The binder covered a surface of its target where a helix lies beside strands and loops, mixing acidic, polar and hydrophobic side chains. The target was a NifB/NifX family molybdenum-iron cluster-binding protein from an uncultured Cohaesibacter species, possibly one domain of it, and the binder was a nanobody. All structures and binding changes described here were predicted by computation, and none was observed experimentally.

Target sequence: MKIAISTTGNDLSAPVEPKFGRTPYFLIFDTETNTFELIENTMREATGGAGIKAAETIVKRKAQCVITGDCGPKALHALKRSGIKILSAKDVLVSEAIDLCHSNALIEL

Starting nanobody sequence: EVQLVESGGGVVQPGGSLRLSCVASRIGYRLLYMAWYRQTPGNQRDWLATIIASDITIYADSVKGRFTVSRDNAKNTVYLQMNSLRPEDTALYYCRDDRRDYWGQGTLVTVSS

Computed backbone of the complex, before any changes:
Amino acid sequence: MKIAISTTGNDLSAPVEPKFGRTPYFLIFDTETNTFELIENTMREATGGAGIKAAETIVKRKAQCVITGDCGPKALHALKRSGIKILSAKDVLVSEAIDLCHSNALIEL
Amino acid sequence: EVQLVESGGGVVQPGGSLRLSCVASRIGYRLLYMAWYRQTPGNQRDWLATIIASDITIYADSVKGRFTVSRDNAKNTVYLQMNSLRPEDTALYYCRDDRRDYWGQGTLVTVSS
Repeated sequence: MKIAISTTGNDLSAPVEPKFGRTPYFLIFDTETNTFELIENTMREATGGAGIKAAETIVKRKAQCVITGDCGPKALHALKRSGIKILSAKDVLVSEAIDLCHSNALIEL
Repeated sequence: EVQLVESGGGVVQPGGSLRLSCVASRIGYRLLYMAWYRQTPGNQRDWLATIIASDITIYADSVKGRFTVSRDNAKNTVYLQMNSLRPEDTALYYCRDDRRDYWGQGTLVTVSS
């Protein structure tokens, strides 16, 4: 399963970014191989549609789940329409979020 | 104040192995979200490996298959087993507590003929 995690940095020690559409990076974690890919969110500075474009990026990368702090209603609907689960993690590192997701301790949005 | 202390560095020939250890100075301090980094002069620290509370381990591509991170809860120690060492692995090696952003002072590994 691939999990997309919004984050401010480039490794697992970085915090989860609260804002889905404005996050600098998405970390795509593969739970089957315990590997990750880092994607820069090039549309984060868009004057409109940043969340929708971020959602399109997640769908293209075939993630089945998103971990973020918050997600705007348009992005949320786009992700749900694509069958992607959205989980909330606040005030944690990417590494902590992976661990919490593994234990089913995150709240679905 | 908690200090992280790395040990186990040294001089080894190419193809050799070393095991690094990381311990916390405070009794009872738990090493839950721990990572290994390395640094060469004039460069930023490079992430190598992470171990999280559930014992999931994640590796940088440059060390995958050669390095293994592990934790021994009875000894409250995190290890980095380094195999098939190469001259480019020569660096100062650090452990880090990701949650607290604590770093050790590092242990030097030199791989040379």

Residues are numbered sequentially along each chain, not by an antibody convention. At the outset, the nanobody's Tyr33 (CDR1) and Ile52, Ser54 and Ile56 (CDR2) met the target helix between Ser95 and His102. Ile58 and the framework Trp47 lay on the target's strands, while framework Tyr37 and CDR3 reached its loops. Each design was compared with the parent sequence, the best found up to that point. Substitutions always refer to the nanobody.

With Ile56→Leu/Arg99→Leu, predicted binding suffered greatly, and the model could not place the nanobody reliably. Ile56 had rested against target His102, and Arg99 in CDR3 had formed a salt bridge with target Glu96. Leucine cannot pair with a carboxylate, a plausible cause, although the two substitutions were not separated.

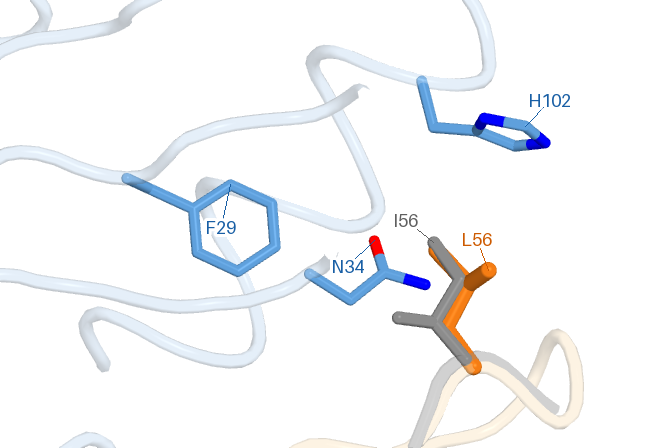
Ile56→Leu laid onto the parent's pose near Phe29, Asn34 and His102, with the old side chain gray, the new one orange and target residues blue. Here and below, any dashes link polar atoms that lie close in one sampled model; the discussion ignores those that don't recur across predictions.

Given Ile52→Asn/Thr57→Ser, the nanobody was expected to bind far worse, again without a dependable pose. Ile52 had packed against Ser95 and Asp99 of the target helix, whereas Thr57 only grazed target Asn34. A polar amide may have been a poor replacement for that hydrophobic packing.

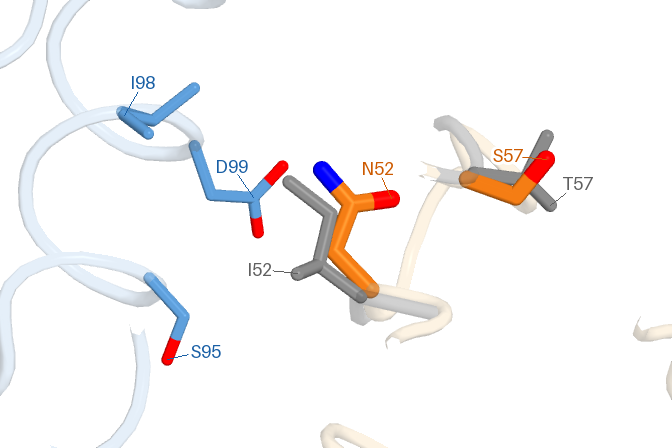
Ile52→Asn/Thr57→Ser laid onto the parent's pose, with target Ser95, Ile98 and Asp99.

Arg99→Tyr made the modelled nanobody stick much less tightly and left its position uncertain. This substitution stood alone, and it suggested that a large, neutral ring could not replace a flexible cation beside target Glu96.

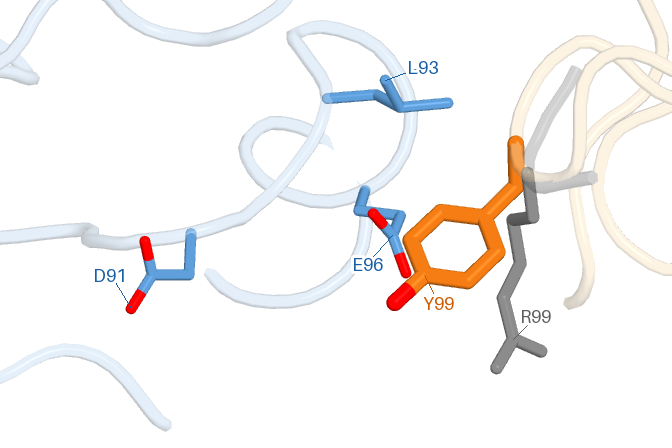
Arg99→Tyr laid onto the parent's pose, with target Asp91, Leu93 and Glu96.

Variant Arg96→Asn/Arg99→Ile showed a large loss in predicted affinity and yielded no trustworthy complex. In the parent, Arg96 had hydrogen-bonded to target Ser13 and Arg99 had paired with Glu96. Removing both CDR3 charges probably suited this acidic surface badly.

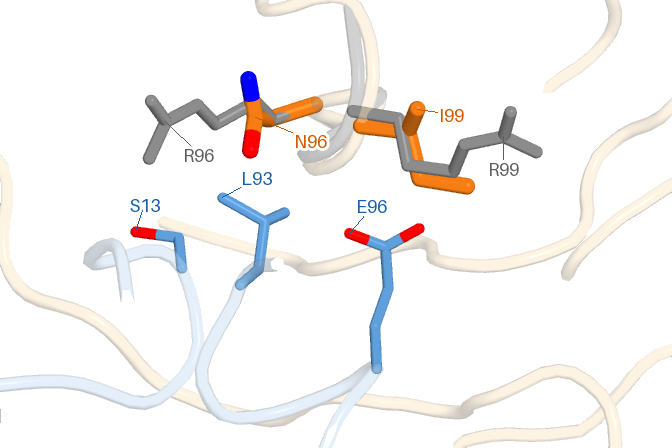
Arg96→Asn/Arg99→Ile laid onto the parent's pose, with target Ser13, Leu93 and Glu96.

In the case of Tyr33→Ser/Asp98→Ala, predicted binding improved. Tyr33 had lain across target Ser95, Glu96 and Asp99 and hydrogen-bonded to Asp99, while serine instead bonded to Ser95. Ala98 in CDR3 packed on target Ser13 as the aspartate had, but without bringing negative charge to an acidic target. Elsewhere, the backbone of Ala53 gained a hydrogen bond to target Asp99, Ile52 reached target Ile98 and Trp47 met target Asp11, although Arg96 released Ser13. This design became the parent sequence, with the credit for the gain unresolved.

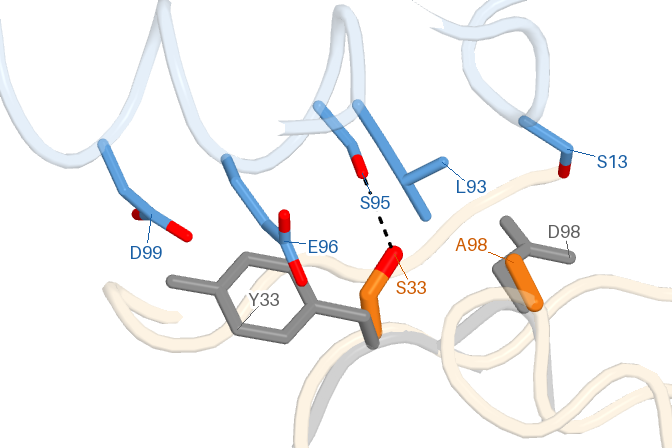
Tyr33→Ser/Asp98→Ala, with target Ser13, Leu93, Ser95, Glu96 and Asp99.

Once given Ala98→Gly, the nanobody was predicted to bind worse. Glycine only brushed target Ser13 and Leu93, and Tyr37 lost its hydrogen bond to Ser13. The alanine methyl group apparently supplied useful packing, and may also have steadied the loop.

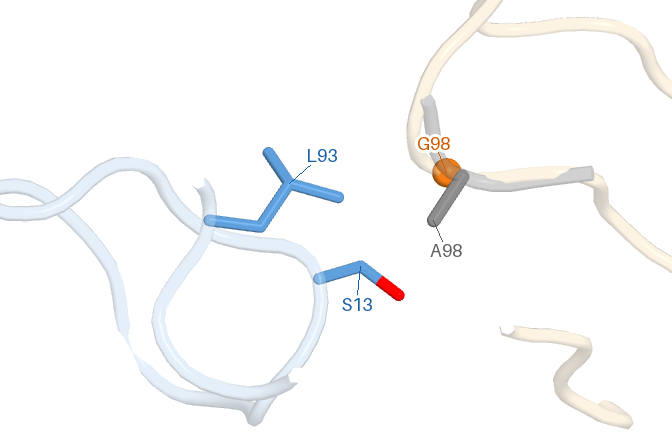
Ala98→Gly, with target Ser13 and Leu93.

Put simply, Ala98→Val made the nanobody hold far less tightly in the model, which found no convincing pose. Together with the glycine result, this implied that the space beside target Ser13 welcomed a methyl group but not a β-branched side chain.

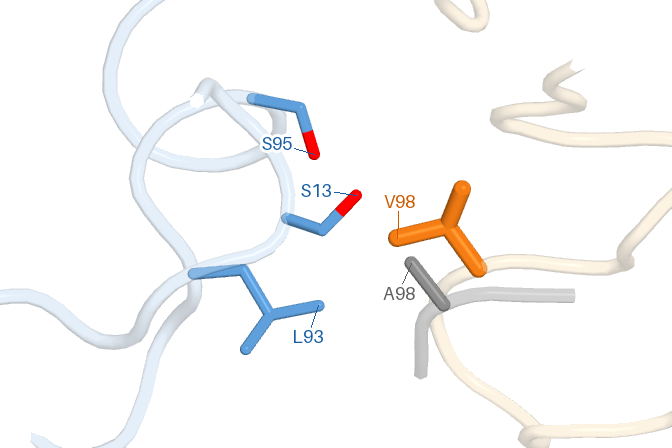
Ala98→Val, with target Ser13, Leu93 and Ser95.

Variant Ile52→Val/Arg99→Thr registered a loss in computed affinity. The shorter valine kept target Ser95 and Asp99 but no longer reached Ile98. Threonine hydrogen-bonded to target Glu96, yet lacked the arginine's salt bridge and its bond to the backbone of target Asp91. Ala53 also lost its bond to Asp99, so either substitution could have contributed.

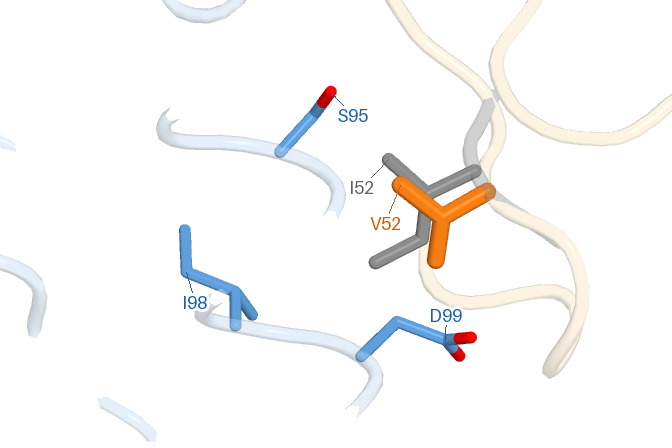
Ile52→Val, with target Ser95, Ile98 and Asp99.

As for Ser54→Asn/Ile56→Leu, predicted binding suffered badly. Ser54 had hydrogen-bonded to target Asp99 through both backbone and side chain, whereas asparagine merely skimmed Asp99 and His102, and the Ala53 bond disappeared too. Leu56 kept the contact with target Asn34 and added Phe29. Disruption of the bonding around Asp99 therefore seemed the likelier cause.

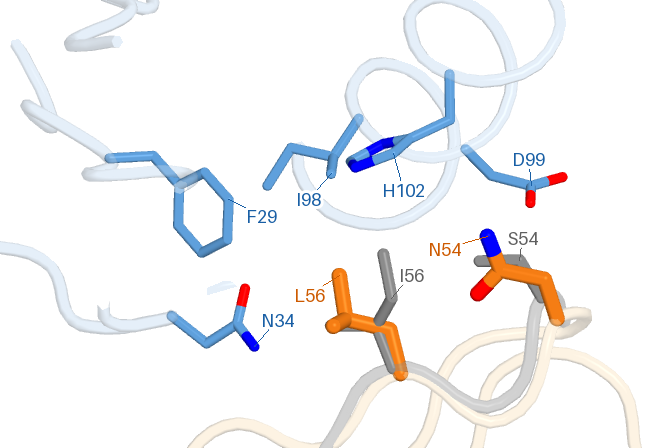
Ser54→Asn/Ile56→Leu, with target Phe29, Asn34, Ile98, Asp99 and His102.

With Ser33→Met/Thr57→Glu, the nanobody was expected to bind much worse. Methionine packed on target Glu96 and Asp99 but gave up the hydrogen bond to Ser95, and Tyr37 lost its bond to target Ser13. Glu57, like threonine, scarcely met target Asn34. The missing hydroxyl at position 33, the added negative charge, or both may have been responsible.

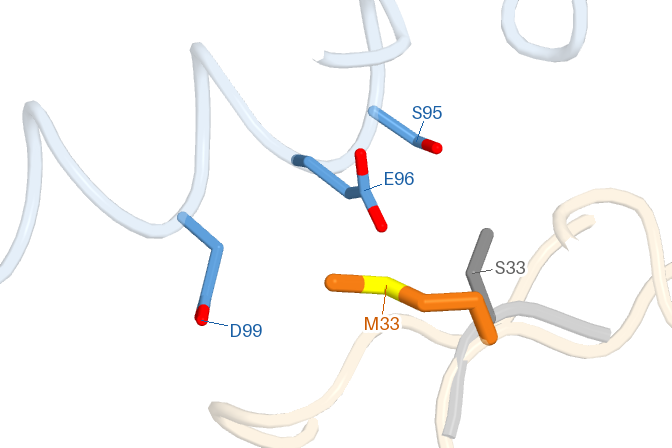
Ser33→Met, with target Ser95, Glu96 and Asp99.

Ala53→Ser/Ala98→Asp loosened the predicted hold on the target. Ser53 lacked the backbone bond to target Asp99. Asp98 still packed on target Ser13 and Arg96 regained its bond there, but Tyr37 lost its bonds to both Asp11 and Ser13. The restored carboxylate may have disturbed this acidic loop, though it was not tested alone here.

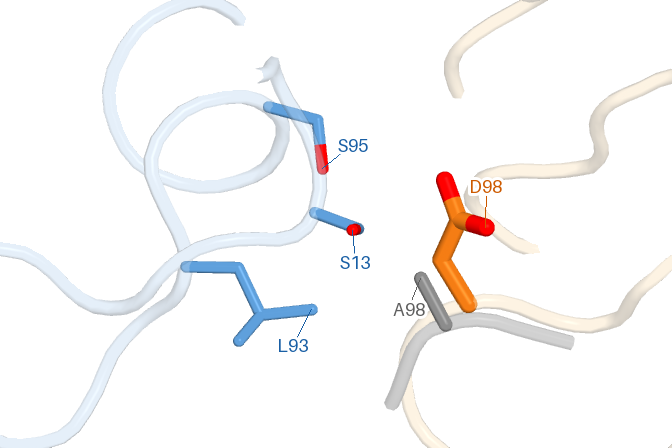
Ala98→Asp, with target Ser13, Leu93 and Ser95.

Variant Arg99→His brought a loss in predicted affinity. Histidine packed against and hydrogen-bonded to target Glu96, but formed no salt bridge and did not bond to the Asp91 backbone. A shorter, largely neutral donor seemed only a partial substitute for arginine.

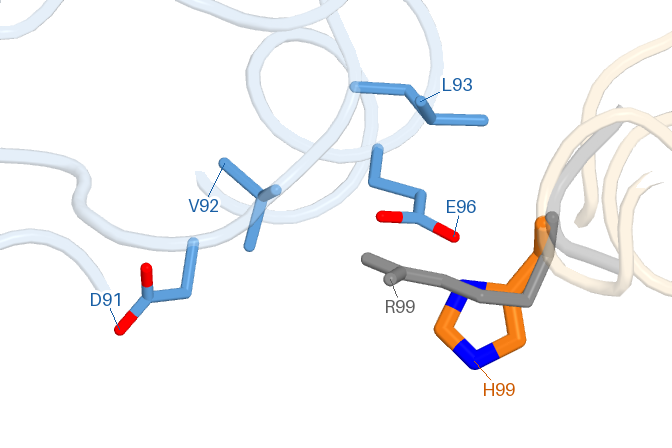
Arg99→His, with target Asp91, Val92, Leu93 and Glu96.

On the matter of Ser33→Tyr, computed binding improved. The ring again spanned target Ser95, Glu96 and Asp99 and hydrogen-bonded to Asp99, which apparently outweighed the loss of the Ser54 backbone bond and of Ile52's contact with target Ile98. This design became the parent sequence. Since it differed from the start only by Asp98→Ala, the earlier gain could now be assigned to that substitution.

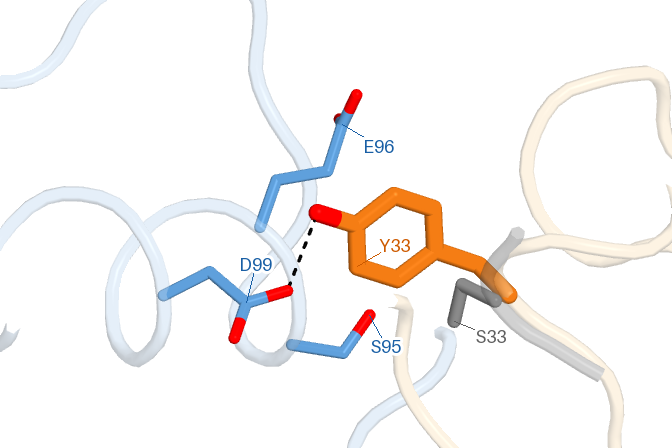
Ser33→Tyr, with target Ser95, Glu96 and Asp99.

Given Ile52→Met/Ile56→Leu, the nanobody was predicted to bind better, and both substitutions were carried forward. The longer, flexible methionine reached target Ile98 while keeping Ser95 and Asp99. Leu56 traded packing on target Asn34 for glancing contacts with Phe29, Asn34, Ile98 and His102. The Ser54 backbone bond returned, and framework Lys64 bonded to the backbone of target Thr33. Fuller packing at position 52 was a reasonable explanation, but neither substitution was isolated.

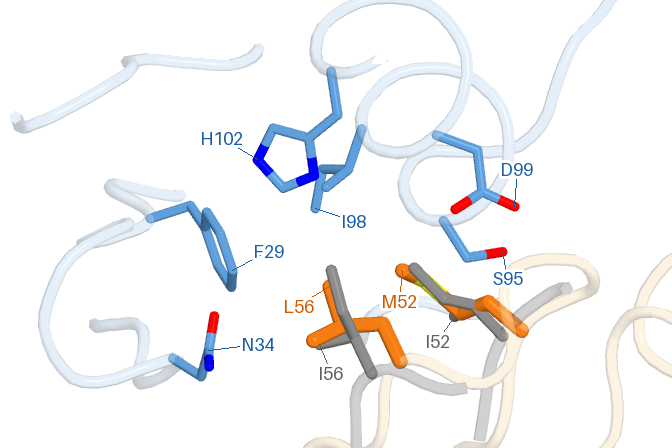
Ile52→Met/Ile56→Leu, with target Phe29, Asn34, Ser95, Ile98, Asp99 and His102.

Ala53→Pro/Ser54→Ala made the modelled nanobody stick far less tightly. Proline has no backbone NH and alanine no hydroxyl, and neither position retained any hydrogen bond to target Asp99. Met52 also lost its packing on target Ile98 and Asp99, suggesting that these bonds had held CDR2 against the helix.

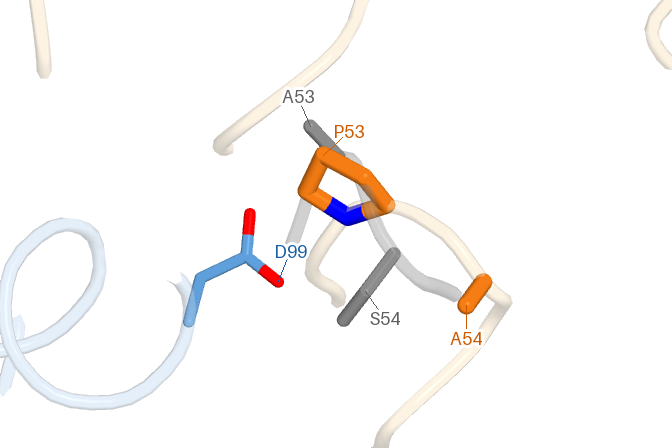
Ala53→Pro/Ser54→Ala, with target Asp99.

Variant Arg99→Ala showed a loss in computed affinity. Alanine only grazed target Leu93, giving up the salt bridge and packing with Glu96 and the bond to the Asp91 backbone. Like every other replacement at this position, it pointed to a need for both length and positive charge.

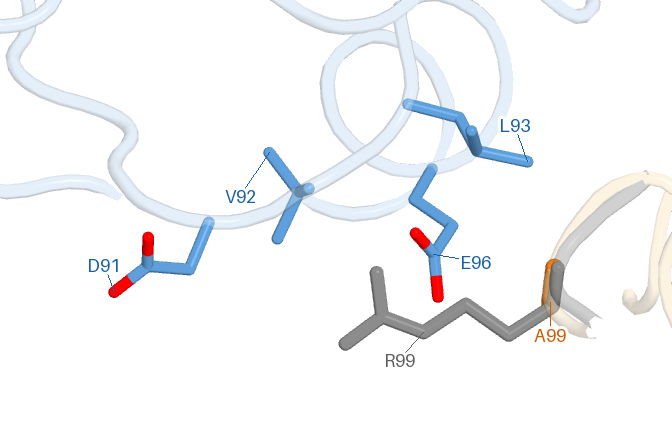
Arg99→Ala, with target Asp91, Val92, Leu93 and Glu96.

For Tyr33→Arg/Leu56→Tyr, predicted binding fell sharply, and no reliable pose emerged. Arginine might seem suited to target Glu96 and Asp99, but it removed the ring that had lain across them. Tyrosine may also have been too bulky where Leu56 had sat lightly near target Phe29 and His102. Without a pose, these explanations could not be distinguished.

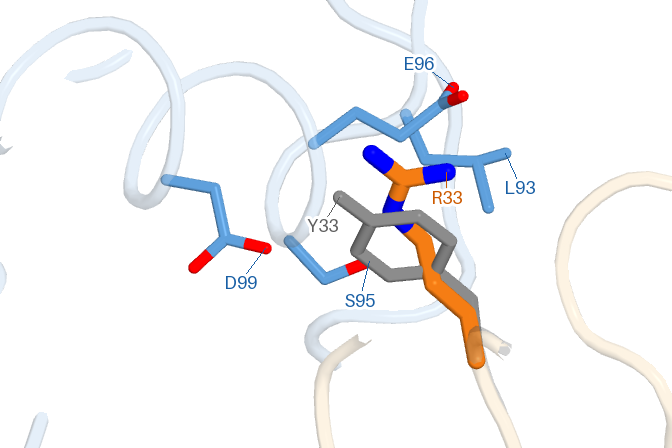
Tyr33→Arg laid onto the parent's pose, with target Leu93, Ser95, Glu96 and Asp99.

Given Ala53→Ser, the nanobody was expected to bind about as before, and the parent sequence was retained. The hydrogen bond to target Asp99 came from the backbone and persisted with serine. Although the background differed, this suggested that Asp98 had been the main liability in Ala53→Ser/Ala98→Asp.

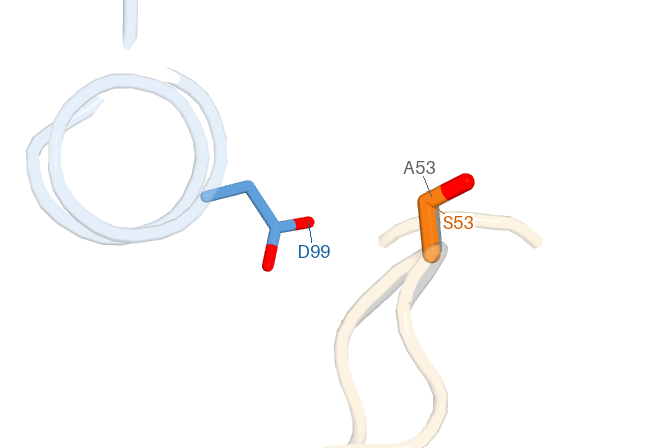
Ala53→Ser, with target Asp99.

The best design overall carried Ile52→Met/Ile56→Leu/Asp98→Ala. It was predicted to bind far better than the starting nanobody, with a confidently modelled interface.

Final nanobody sequence: EVQLVESGGGVVQPGGSLRLSCVASRIGYRLLYMAWYRQTPGNQRDWLATIMASDLTIYADSVKGRFTVSRDNAKNTVYLQMNSLRPEDTALYYCRDARRDYWGQGTLVTVSS

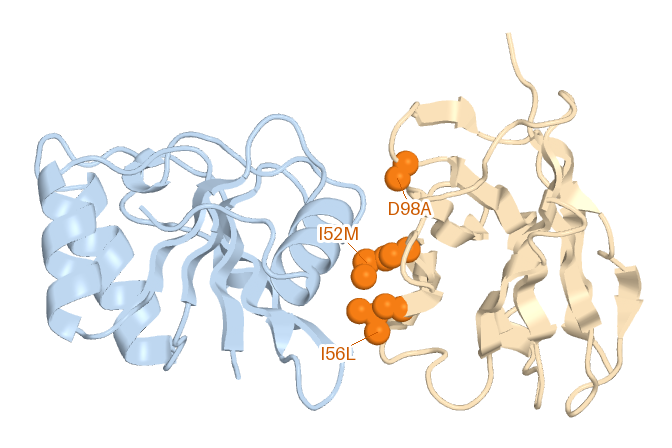
The final complex, with the target pale blue, the nanobody pale orange and the side chains that differ from the start as orange spheres.

Taken together, the predictions favored a binder that supplied hydrogen-bond donors and positive charge to the target's acidic helix. Target Asp99 was best met by Tyr33, Ser54 and a free backbone NH at position 53, where alanine or serine served. Target Glu96 and Asp91 called for arginine at position 99. A hydrophobic side chain long enough to reach target Ile98 suited position 52, with methionine favored alongside Leu56, and alanine fitted best at position 98 beside target Ser13. Tyr37, Trp47, Thr50 and Ile58 covered the target's Asp11 to Ser13 loop and adjoining strands, but were never varied. The predictions argued against replacing Arg99, removing the donors to target Asp99, or placing negative charge, β-branching or glycine at position 98.